# Substitutions in a minibinder against PilT

The target is the bacterial twitching motility protein PilT.

Target sequence: MTSVLAPRYVLDTSLFTQAKRSYYAFDIARSFWQHLVKYANQGIIISIDKVYDEIERGKDDLYDWAKKNLPPQFFCDTDNSSDVLKNYQQLIGWSSSNTQFTINAKTEFAQYDEADAWIVAFALSNRLSVVSQEIFNENIKRKILIPNVCQEFNVRHIDTFTLLRECGFSM

Starting binder: QEDFFEEVLENFRDRREDDDDEEEAEVIRKIVKQFMRHLERARNKKNKILKKIMEVVLEIMLDAIIEQ

Predicted starting complex, target first:
């Protein structure tokens, strides 16, 4: 059992919210959510406090579900890790100097309560793969996307279906 | 807290060289106000490292606005 205590994946808000919008109305959604709880209890998937804060602001049944079903340590603290804070600063340094992005995109990315920069900083610090539903867009200017940041910093980025296949999900 | 906010704005105003200041000043004021909330949170939690990092991030963002 101790061999599964090291996390491998950190989950972004978009995994939860897109699954709820797309899967919640179908019977498949029940198995998906049950497997997420299983993997969270095994310790192989985690998320961060800024993602929990985004889910909480939704004030809906996703928030109620997360509060009831996920283990207490699933949403990790980002504010008290010097490595995460150092990497967060480096990500903001990169985004601010990058001429591809508009100033509005840079300022949104730098918002303390926006999870995107924090999740990549956390993954970088802990050598995790980032799981999100965002799609890499080489030419995007108006928003700094998680897969674009991940590519710059050599952080592995996968989608929800790839996560499920890697964790051995089967119906 | 208020002293830090006013000091940052005053220091930043002194560094400005462009004559078109109204829109840029408003963006700067918005960014500083947003960061003040987070700096206060870090201070209330007595997290010196977070406070320092947020101050550096604020400086990085202000420099980027001037250079854009």
């Amino acid at each position: 059992m101790t061999s599964v205590l090291a996390p491998r994946y950190v989950l972004d808000t978009s995994l939860f919210t897109q699954a709820k919008r797309s899967y919640y109305a179908f019977d498949i959604a029940r198995s998906f959510w049950q497997h997420l709880v299983k993997y969270a209890n095994q310790g192989i998937i985690i998320s961060i406090d800024k993602v929990y804060d985004e889910i909480e602001r939704g004030k809906d049944d996703l928030y109620d579900w997360a509060k009831k079903n996920l283990p207490p340590q699933f949403f990790c603290d980002t504010d008290n890790s010097s490595d995460v804070l150092k990497n967060y600063q480096q990500l903001i340094g990169w985004s601010s100097s990058n001429t591809q992005f508009t100033i509005n995109a840079k300022t949104e990315f730098a918002q303390y309560d926006e999870a995107d920069a924090w999740i990549v900083a956390f993954a970088l610090s802990n050598r995790l793969s980032v799981v999100s539903q965002e799609i890499f867009n080489e030419n995007i200017k108006r928003k700094i996307l998680i897969p674009n940041v991940c590519q710059e910093f050599n952080v592995r980025h996968i989608d929800t279906f790839t996560l499920l296949r890697e964790c051995g999900f089967s119906m | 807290q208020e002293d830090f906010f006013e000091e940052v704005l005053e220091n930043f105003r002194d560094r400005r060289e462009d004559d078109d200041d109204e829109e840029e000043a408003e963006v700067i004021r918005k960014i500083v106000k947003q960061f003040m909330r987070h700096l206060e949170r870090a201070r209330n939690k007595k997290n010196k490292i977070l406070k320092k990092i947020m101050e550096v991030v604020l400086e990085i963002m202000l420099d980027a606005i001037i250079e854009q």

Every structure and binding outcome here is a computed prediction, with no experimental measurement behind it.

## Mutant 1

Problem: My colleague expects p.Ile49Val with p.Val57Leu to bind more poorly than the incumbent (the best design so far, here the starting binder). Do the predictions agree?

Solution: Yes, far more poorly, so the incumbent stays. Binder Ile49 rests on target Leu85, and binder Val57 on target Tyr88 and Ile92. The mutant cannot be placed reliably. Both substitutions remain hydrophobic, which suggests that shape matters at one or both sites.

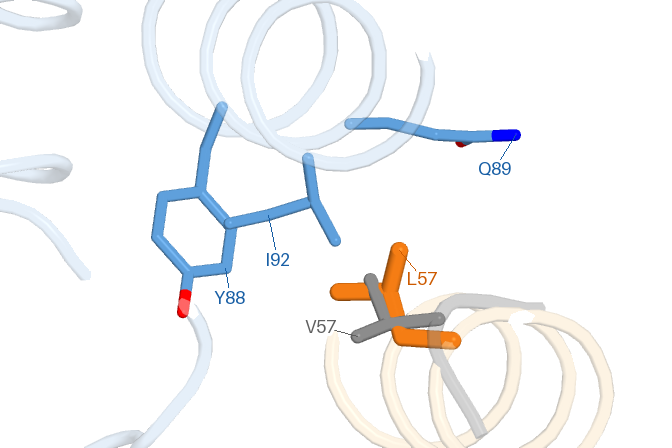
p.Val57Leu beside target Tyr88, Gln89 and Ile92, with the old side chain gray, the new one orange and target residues blue. Each close-up shows one of several predicted models, with close polar atoms joined by dashes; the discussion ignores those that don't recur across predictions.

## Mutant 2

Problem: Suppose p.His38Trp, p.Val56Gln and p.Val57Trp are introduced. What happens to predicted binding?

Solution: It weakens greatly, and the incumbent stays. Binder His38, Val56 and Val57 originally meet target Tyr112, Gln89 and the Tyr88/Ile92 pair, respectively. No dependable complex emerges afterwards. Tryptophan may be too bulky for position 57, but no substitution is tested alone.

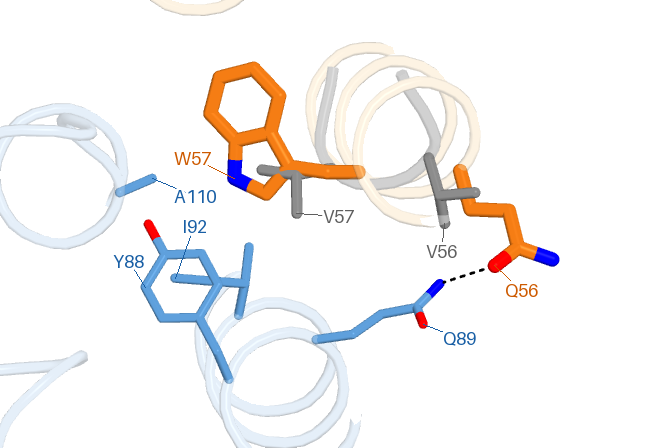
p.Val57Trp and p.Val56Gln near target Tyr88, Gln89, Ile92 and Ala110.

## Mutant 3

Problem: Does p.Ile60Val with p.Ala64Gly weaken or strengthen predicted binding?

Solution: It weakens it sharply, and neither is kept. Binder Ile60 covers target Ile92 and Gly93, while binder Ala64 touches target Ser96. The mutant's position is uncertain. Both substitutions remove packing surface, and glycine may also loosen the binder's third helix.

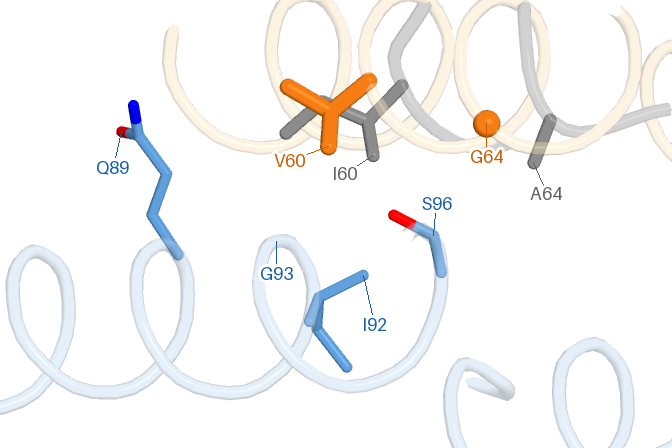
p.Ile60Val and p.Ala64Gly opposite target Ile92, Gly93 and Ser96.

## Mutant 4

Problem: Is p.Gln34Arg with p.Asn47Thr predicted to make the binder stickier?

Solution: No, much less sticky, so the incumbent stands. Binder Gln34 hydrogen-bonds to target Gln111, and the binder's loop residue Asn47 to target Asn80 and the Asp79 backbone. The mutant has no trustworthy binding mode. Long, charged arginine or short, branched threonine may fail to reproduce those amide bonds.

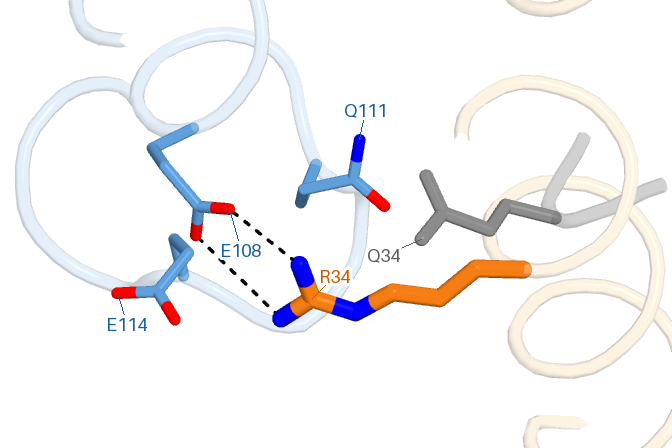
p.Gln34Arg near target Glu108, Gln111 and Glu114.

## Mutant 5

Problem: Characterise the predicted binding outcome of p.Ile53Met with p.Val56Leu.

Solution: Impaired binding, and both are dropped. Binder Ile53 touches target Leu85 and Gln89, whereas Met53 keeps Leu85 and trades Gln89 for Tyr88 and Trp118. Binder Leu56 meets target Gln89 as valine does, but binder Ile60 loses target Gly93. The longer side chains may disturb how the third helix sits.

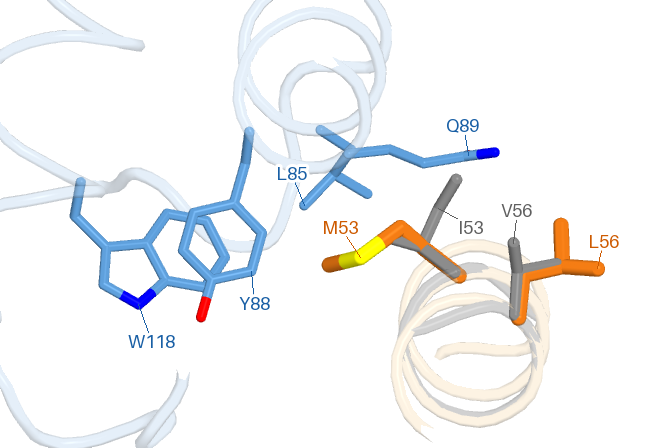
p.Ile53Met and p.Val56Leu with target Leu85, Tyr88, Gln89 and Trp118.

## Mutant 6

Problem: Pick the word for the predicted binding of p.His38Trp with p.Val56Thr: stronger or weaker?

Solution: Stronger, and this mutant becomes the incumbent. The partners are unchanged: binder position 38 meets target Tyr112, and binder position 56 meets target Gln89. Tryptophan's broader ring may cover the tyrosine better, while threonine offers valine's shape with a hydroxyl suited to a polar neighbour. Either could be responsible. Since Trp38 is tolerated here, mutant 2 probably suffers from its other substitutions.

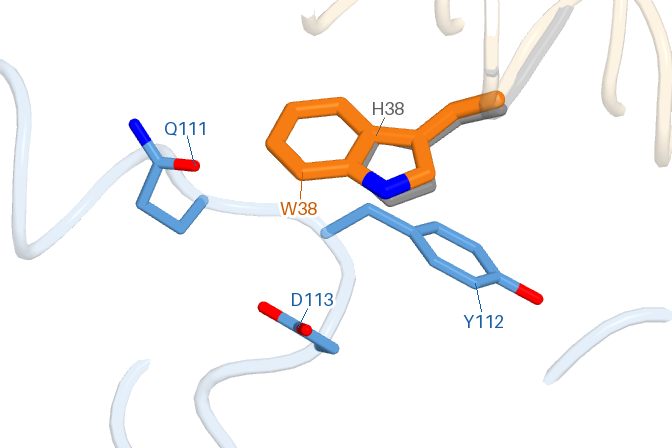
p.His38Trp beside target Gln111, Tyr112 and Asp113.

## Mutant 7

Problem: Is my colleague right that p.Ile53Phe with p.Gln68Leu is predicted to bind more poorly than the incumbent?

Solution: Yes, by a wide margin, so neither is kept. Binder Phe53 retains isoleucine's contacts with target Leu85 and Gln89 and adds Lys86. At the binder's tip, Leu68 loses glutamine's faint touch on target Ile103. These modest shifts do not explain so large a drop.

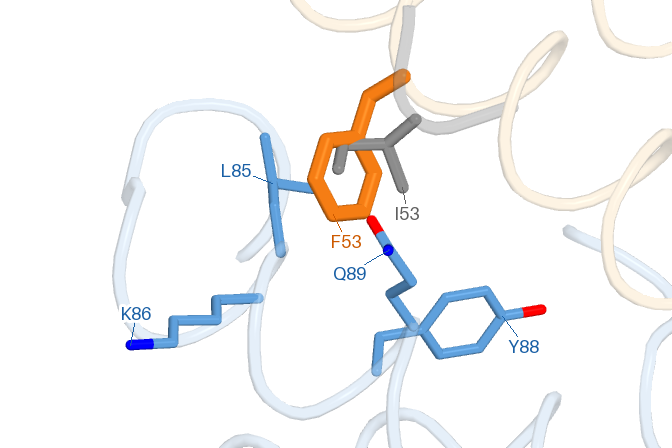
p.Ile53Phe among target Leu85, Lys86, Tyr88 and Gln89.

## Mutant 8

Problem: Suppose the binder receives p.Ile65Tyr and p.Gln68His. How is binding expected to respond?

Solution: It would probably weaken, so the incumbent stays. Binder Tyr65 meets target Ile103 just as isoleucine does, but binder His68 gives up glutamine's light contact with that residue. Binder Met61 also loses target Thr107. A bulky ring may seat this end of the helix less well.

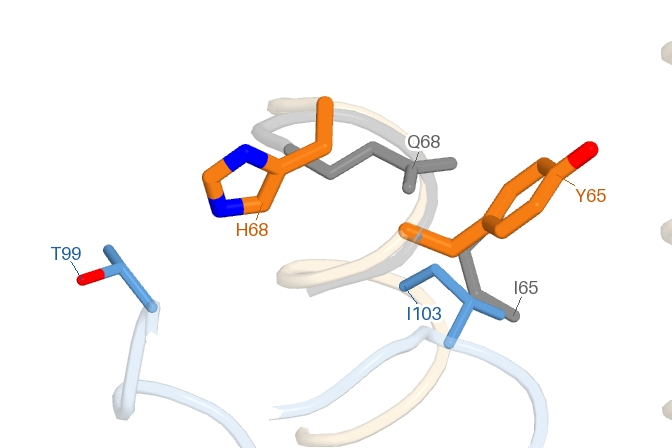
p.Ile65Tyr and p.Gln68His near target Thr99 and Ile103.

## Mutant 9

Problem: Do p.Lys45Tyr, p.Thr56Tyr and p.Met61Tyr together weaken or strengthen modelled binding?

Solution: They weaken it greatly, and all are dropped. Binder Tyr45 exchanges lysine's salt bridge to target Asp79 for a graze of Asn80. Binder Tyr56 spreads from target Gln89 onto Ile92 and Gly93. Binder Tyr61 loses methionine's contacts with target Ile92 and Lys106, keeps Thr107 and hydrogen-bonds to the Ala110 backbone.

The binder shifts, perhaps to accommodate the rings. Its Gln34 and Arg37 gain polar links around target Tyr112 and Asp113, but its Asn47 loses target Asp79 and Asn80, and its Leu50 loses Asp79.

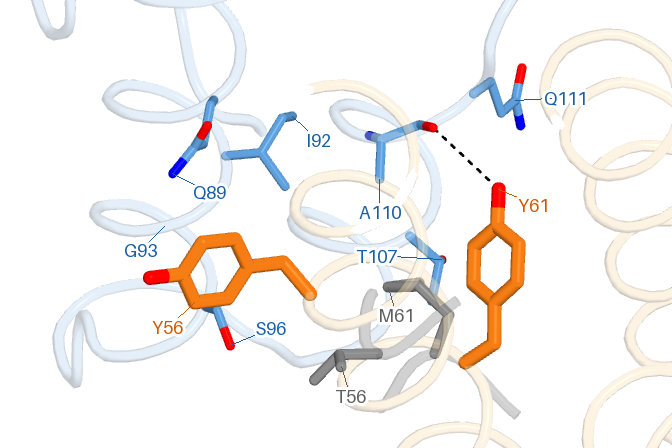
p.Met61Tyr and p.Thr56Tyr near target Gln89, Ile92, Thr107 and Ala110, with the old binder overlaid on the new pose.

## Mutant 10

Problem: Does p.Phe35Ile with p.Val57Ile make the modelled binder stickier?

Solution: No, far less sticky, and the incumbent remains. Binder Ile35 loses phenylalanine's slight contact with target Ala110. Binder Ile57 adds target Gln89 to valine's Tyr88 and Ile92. Elsewhere, binder Val27 gains target Ile103, but binder Leu50 loses target Tyr112 and binder Met61 loses target Lys106 and Thr107. Position 57 may lack room, or the largely inward role of Phe35 may matter to the fold.

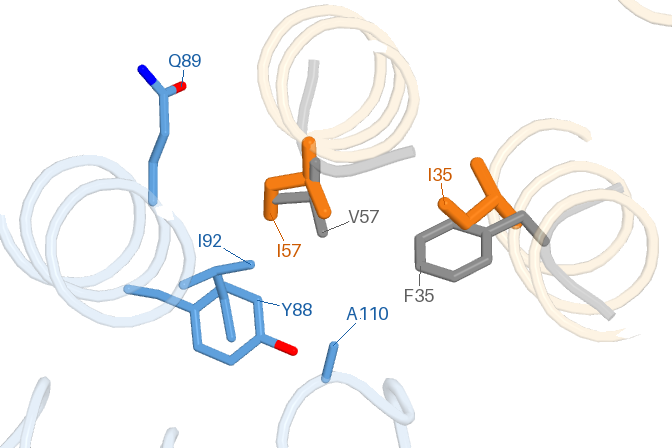
p.Val57Ile and p.Phe35Ile with target Tyr88, Gln89, Ile92 and Ala110.

## Mutant 11

Problem: Characterise the computed outcome of p.Gln34Ser, p.Met54Tyr and p.Ala64Asn together.

Solution: Impaired binding, so none is kept. Binder Ser34 preserves the hydrogen bond to target Gln111 and adds one to the Tyr112 backbone. Binder Asn64 hydrogen-bonds to target Ser96, which alanine merely touches, and reaches Ser97. However, binder position 54 leaves target Tyr112 for Trp118, while binder Ile49 and Leu50 lose target Leu85 and Tyr112, respectively. The lost hydrophobic packing may outweigh the new bonds.

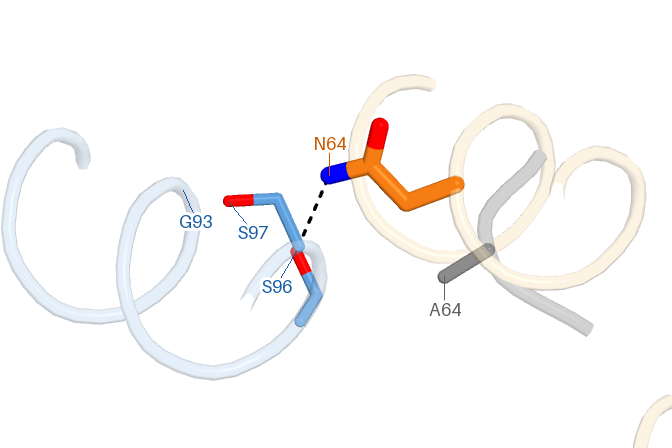
p.Ala64Asn opposite target Gly93, Ser96 and Ser97.

## Mutant 12

Problem: Which word fits the predicted binding of p.Ile60Met with p.Met61Val: stronger or weaker?

Solution: Stronger, making this the new incumbent. Binder Ile60 only skims target Gln89, Ile92, Gly93 and Ser96, whereas Met60 settles against Gln89, Ile92 and Gly93. Binder Val61 keeps target Thr107 but surrenders Ile92, Lys106 and Ala110. Flexible methionine may fill the space over the target's glycine, with a smaller neighbour easing the fit, though their effects cannot be separated.

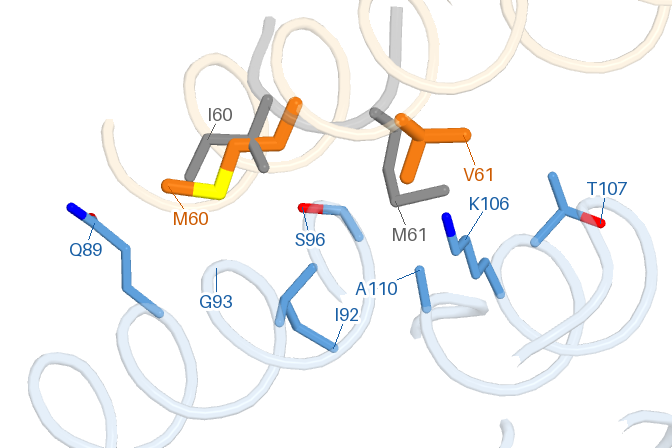
p.Met61Val and p.Ile60Met with target Gln89, Ile92, Gly93 and Thr107.

## Mutant 13

Problem: My colleague thinks p.Leu50Ile with p.Ala64Glu lowers predicted binding relative to the incumbent. What is your opinion?

Solution: It does, severely, and the incumbent holds. Binder Leu50 lies among target Asp79, Leu85 and Tyr112, and binder Ala64 against target Ser96. The mutant finds no credible placement. Isoleucine's earlier branch may fit leucine's niche badly, or glutamate may bring excess bulk and charge into a close contact.

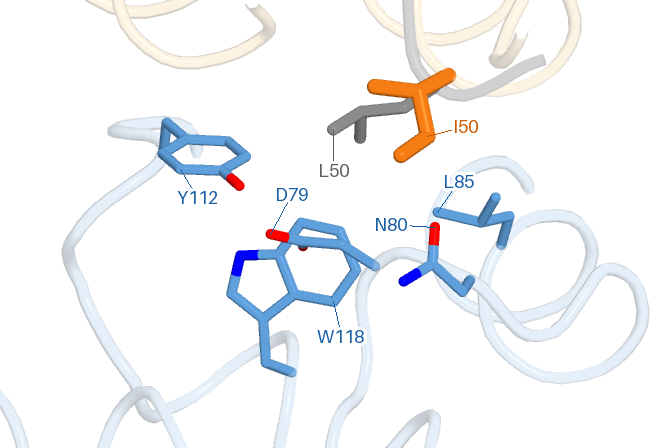
p.Leu50Ile among target Asp79, Asn80, Leu85, Tyr112 and Trp118.

## Mutant 14

Problem: Suppose p.Val27Gln and p.Asn47Ser are introduced. What becomes of predicted binding?

Solution: It weakens, and the pair is set aside. Binder Gln27 hydrogen-bonds to target Asn104, where valine has no lasting contact, and binder Met54 gains target Tyr88 and Trp118. But binder Ser47 loses asparagine's bonds to target Asp79 and Asn80. Serine is probably too short to anchor this loop.

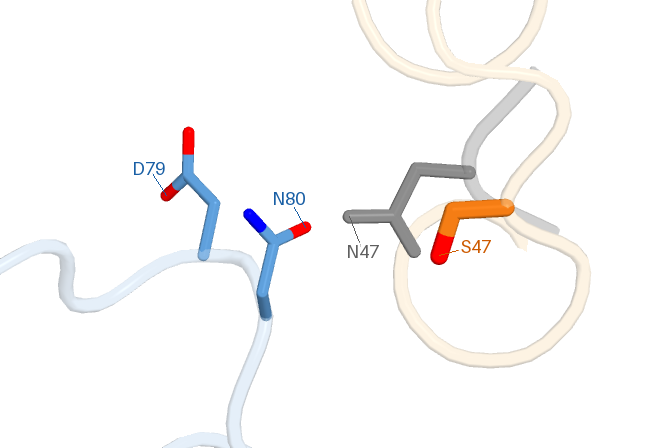
p.Asn47Ser beside target Asp79 and Asn80.

## Mutant 15

Problem: Do p.Val27Gln, p.Gln34Tyr and p.Ile53Val together weaken or strengthen predicted binding?

Solution: They strengthen it, and all enter the incumbent. Binder Tyr34 replaces glutamine's hydrogen bond to target Gln111 with packing, and bonds to target Asp113 and the Tyr112 backbone. Binder Gln27 now brushes target Ile103 and Asn104. Binder Val53 trades isoleucine's firmer contact with target Gln89 for light ones with Leu85, Tyr88 and Gln89.

Tyrosine's mix of ring and polar group plausibly suits this target loop, but its contribution is not isolated. Tolerance of Gln27 here also points to Ser47 as the liability in mutant 14.

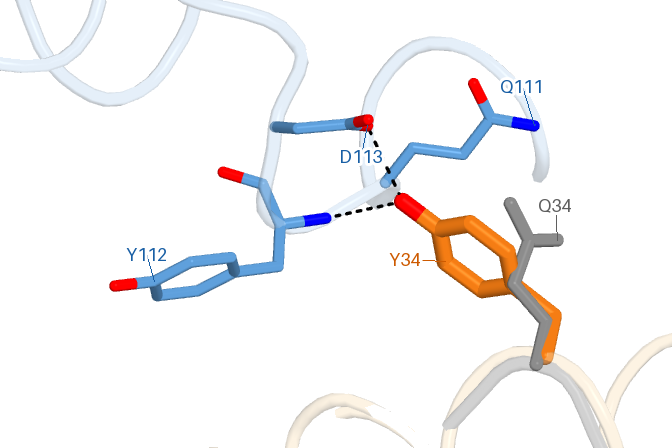
p.Gln34Tyr against target Gln111, Tyr112 and Asp113.

## Mutant 16

Problem: Is p.Tyr34Phe with p.Val57Leu expected to make the binder stickier?

Solution: No, much less sticky, so both are dropped. The modelled complex is unreliable. Binder Phe34 lacks the hydroxyl available for tyrosine's hydrogen bonding to the target's Tyr112–Asp113 loop. Binder Leu57 again replaces the valine against target Tyr88 and Ile92. Every enlargement at 57 accompanies a large predicted loss, suggesting a tight site, though none is tested alone.

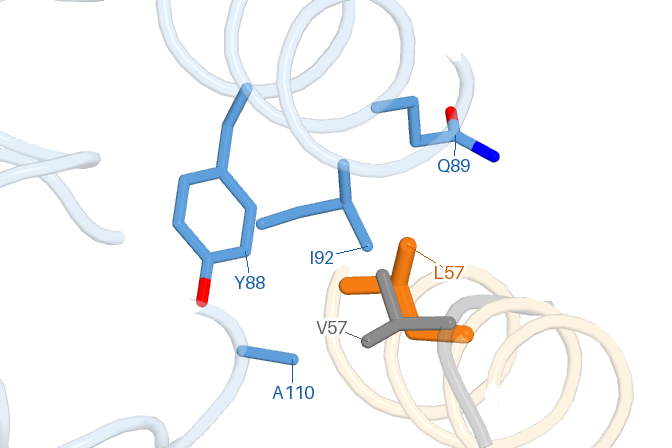
p.Val57Leu near target Tyr88, Gln89, Ile92 and Ala110.

## Mutant 17

Problem: Characterise the predicted binding outcome of p.Glu2Asp with p.Asn11Gln.

Solution: Essentially unchanged binding, and the incumbent is retained. Both positions lie in the binder's first helix, with no persistent target contact before or after. Conservative substitutions away from the interface presumably have little to disturb.

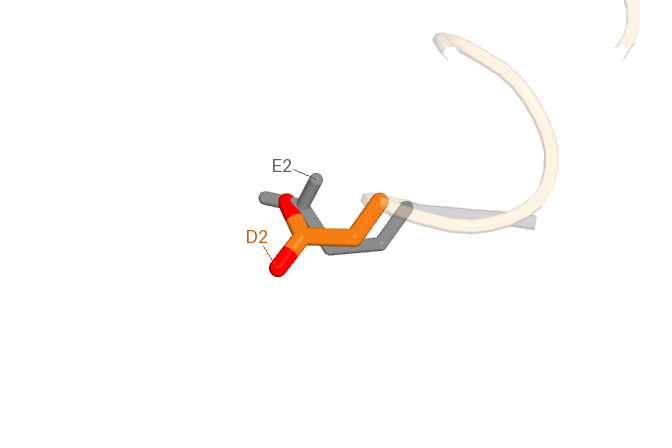
p.Glu2Asp, with no target residue near enough to draw.

## Mutant 18

Problem: Pick the word for the modelled binding of p.Trp38Phe, p.Met60Thr and p.Val61Phe together: stronger or weaker?

Solution: Much weaker, so the incumbent stays. Binder Phe38 keeps target Tyr112 but loses Asp113. Binder Thr60 only grazes target Gly93 and Ser96, giving up methionine's hold on Ile92. Binder Phe61 presses against target Ser96, Lys106, Thr107 and Ala110, where valine makes only light contacts.

Despite gains elsewhere, including a salt bridge from binder Lys45 to target Asp79, binder Ile31, Ile49 and Thr56 lose target Thr107, Leu85 and Gln89, respectively. This may reflect a mismatch from shrinking 60 while enlarging 61.

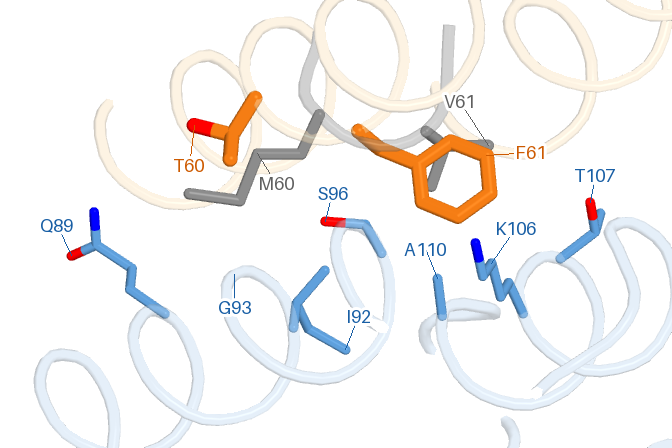
p.Val61Phe and p.Met60Thr with target Ile92, Gly93, Ser96, Lys106, Thr107 and Ala110.

## The final design and what the predictions favor

The best design is mutant 15, which carries p.Val27Gln, p.Gln34Tyr, p.His38Trp, p.Ile53Val, p.Val56Thr, p.Ile60Met and p.Met61Val. It is predicted to bind far better than the starting binder, with a confidently modelled interface.

Final binder: QEDFFEEVLENFRDRREDDDDEEEAEQIRKIVKYFMRWLERARNKKNKILKKVMETVLEMVLDAIIEQ

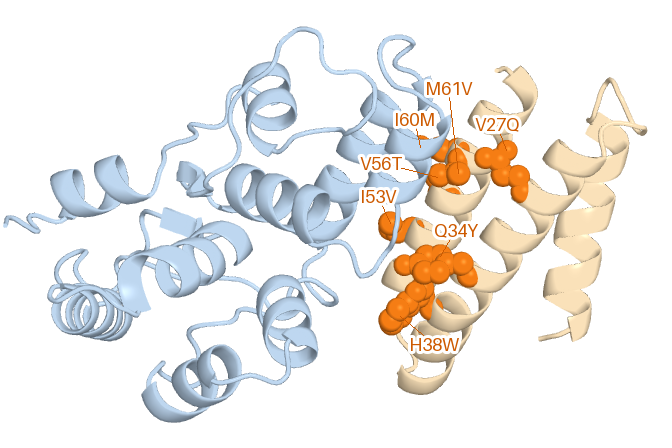
The final complex, with the target pale blue, the binder pale orange and side chains that differ from the start as orange spheres.

The predictions favor a closely fitted, mostly hydrophobic third helix. Binder Ile49 and Leu50 cover target Leu85, Val57 meets target Tyr88 and Ile92, and flexible Met60 lies over target Ile92 and Gly93. Small side chains are favored at binder positions 53, 56, 61 and 64, with threonine facing target Gln89 and alanine facing target Ser96. Binder Ile31 rests on target Thr107, and binder Ile65 and Gln68 on target Ile103.

At the target's Gln111–Asp113 loop, they favor large aromatics with polar groups, binder Tyr34 and Trp38, supported by binder Leu50 and Met54 against target Tyr112. At target Asp79 and Asn80, they favor the amide of binder Asn47.

Because the substitutions come in groups, the cautions are inferences: avoid enlarging binder position 57, putting rings at 53, 56 or 61, shortening 47 or 60, or gaining hydrogen bonds at the expense of hydrophobic packing.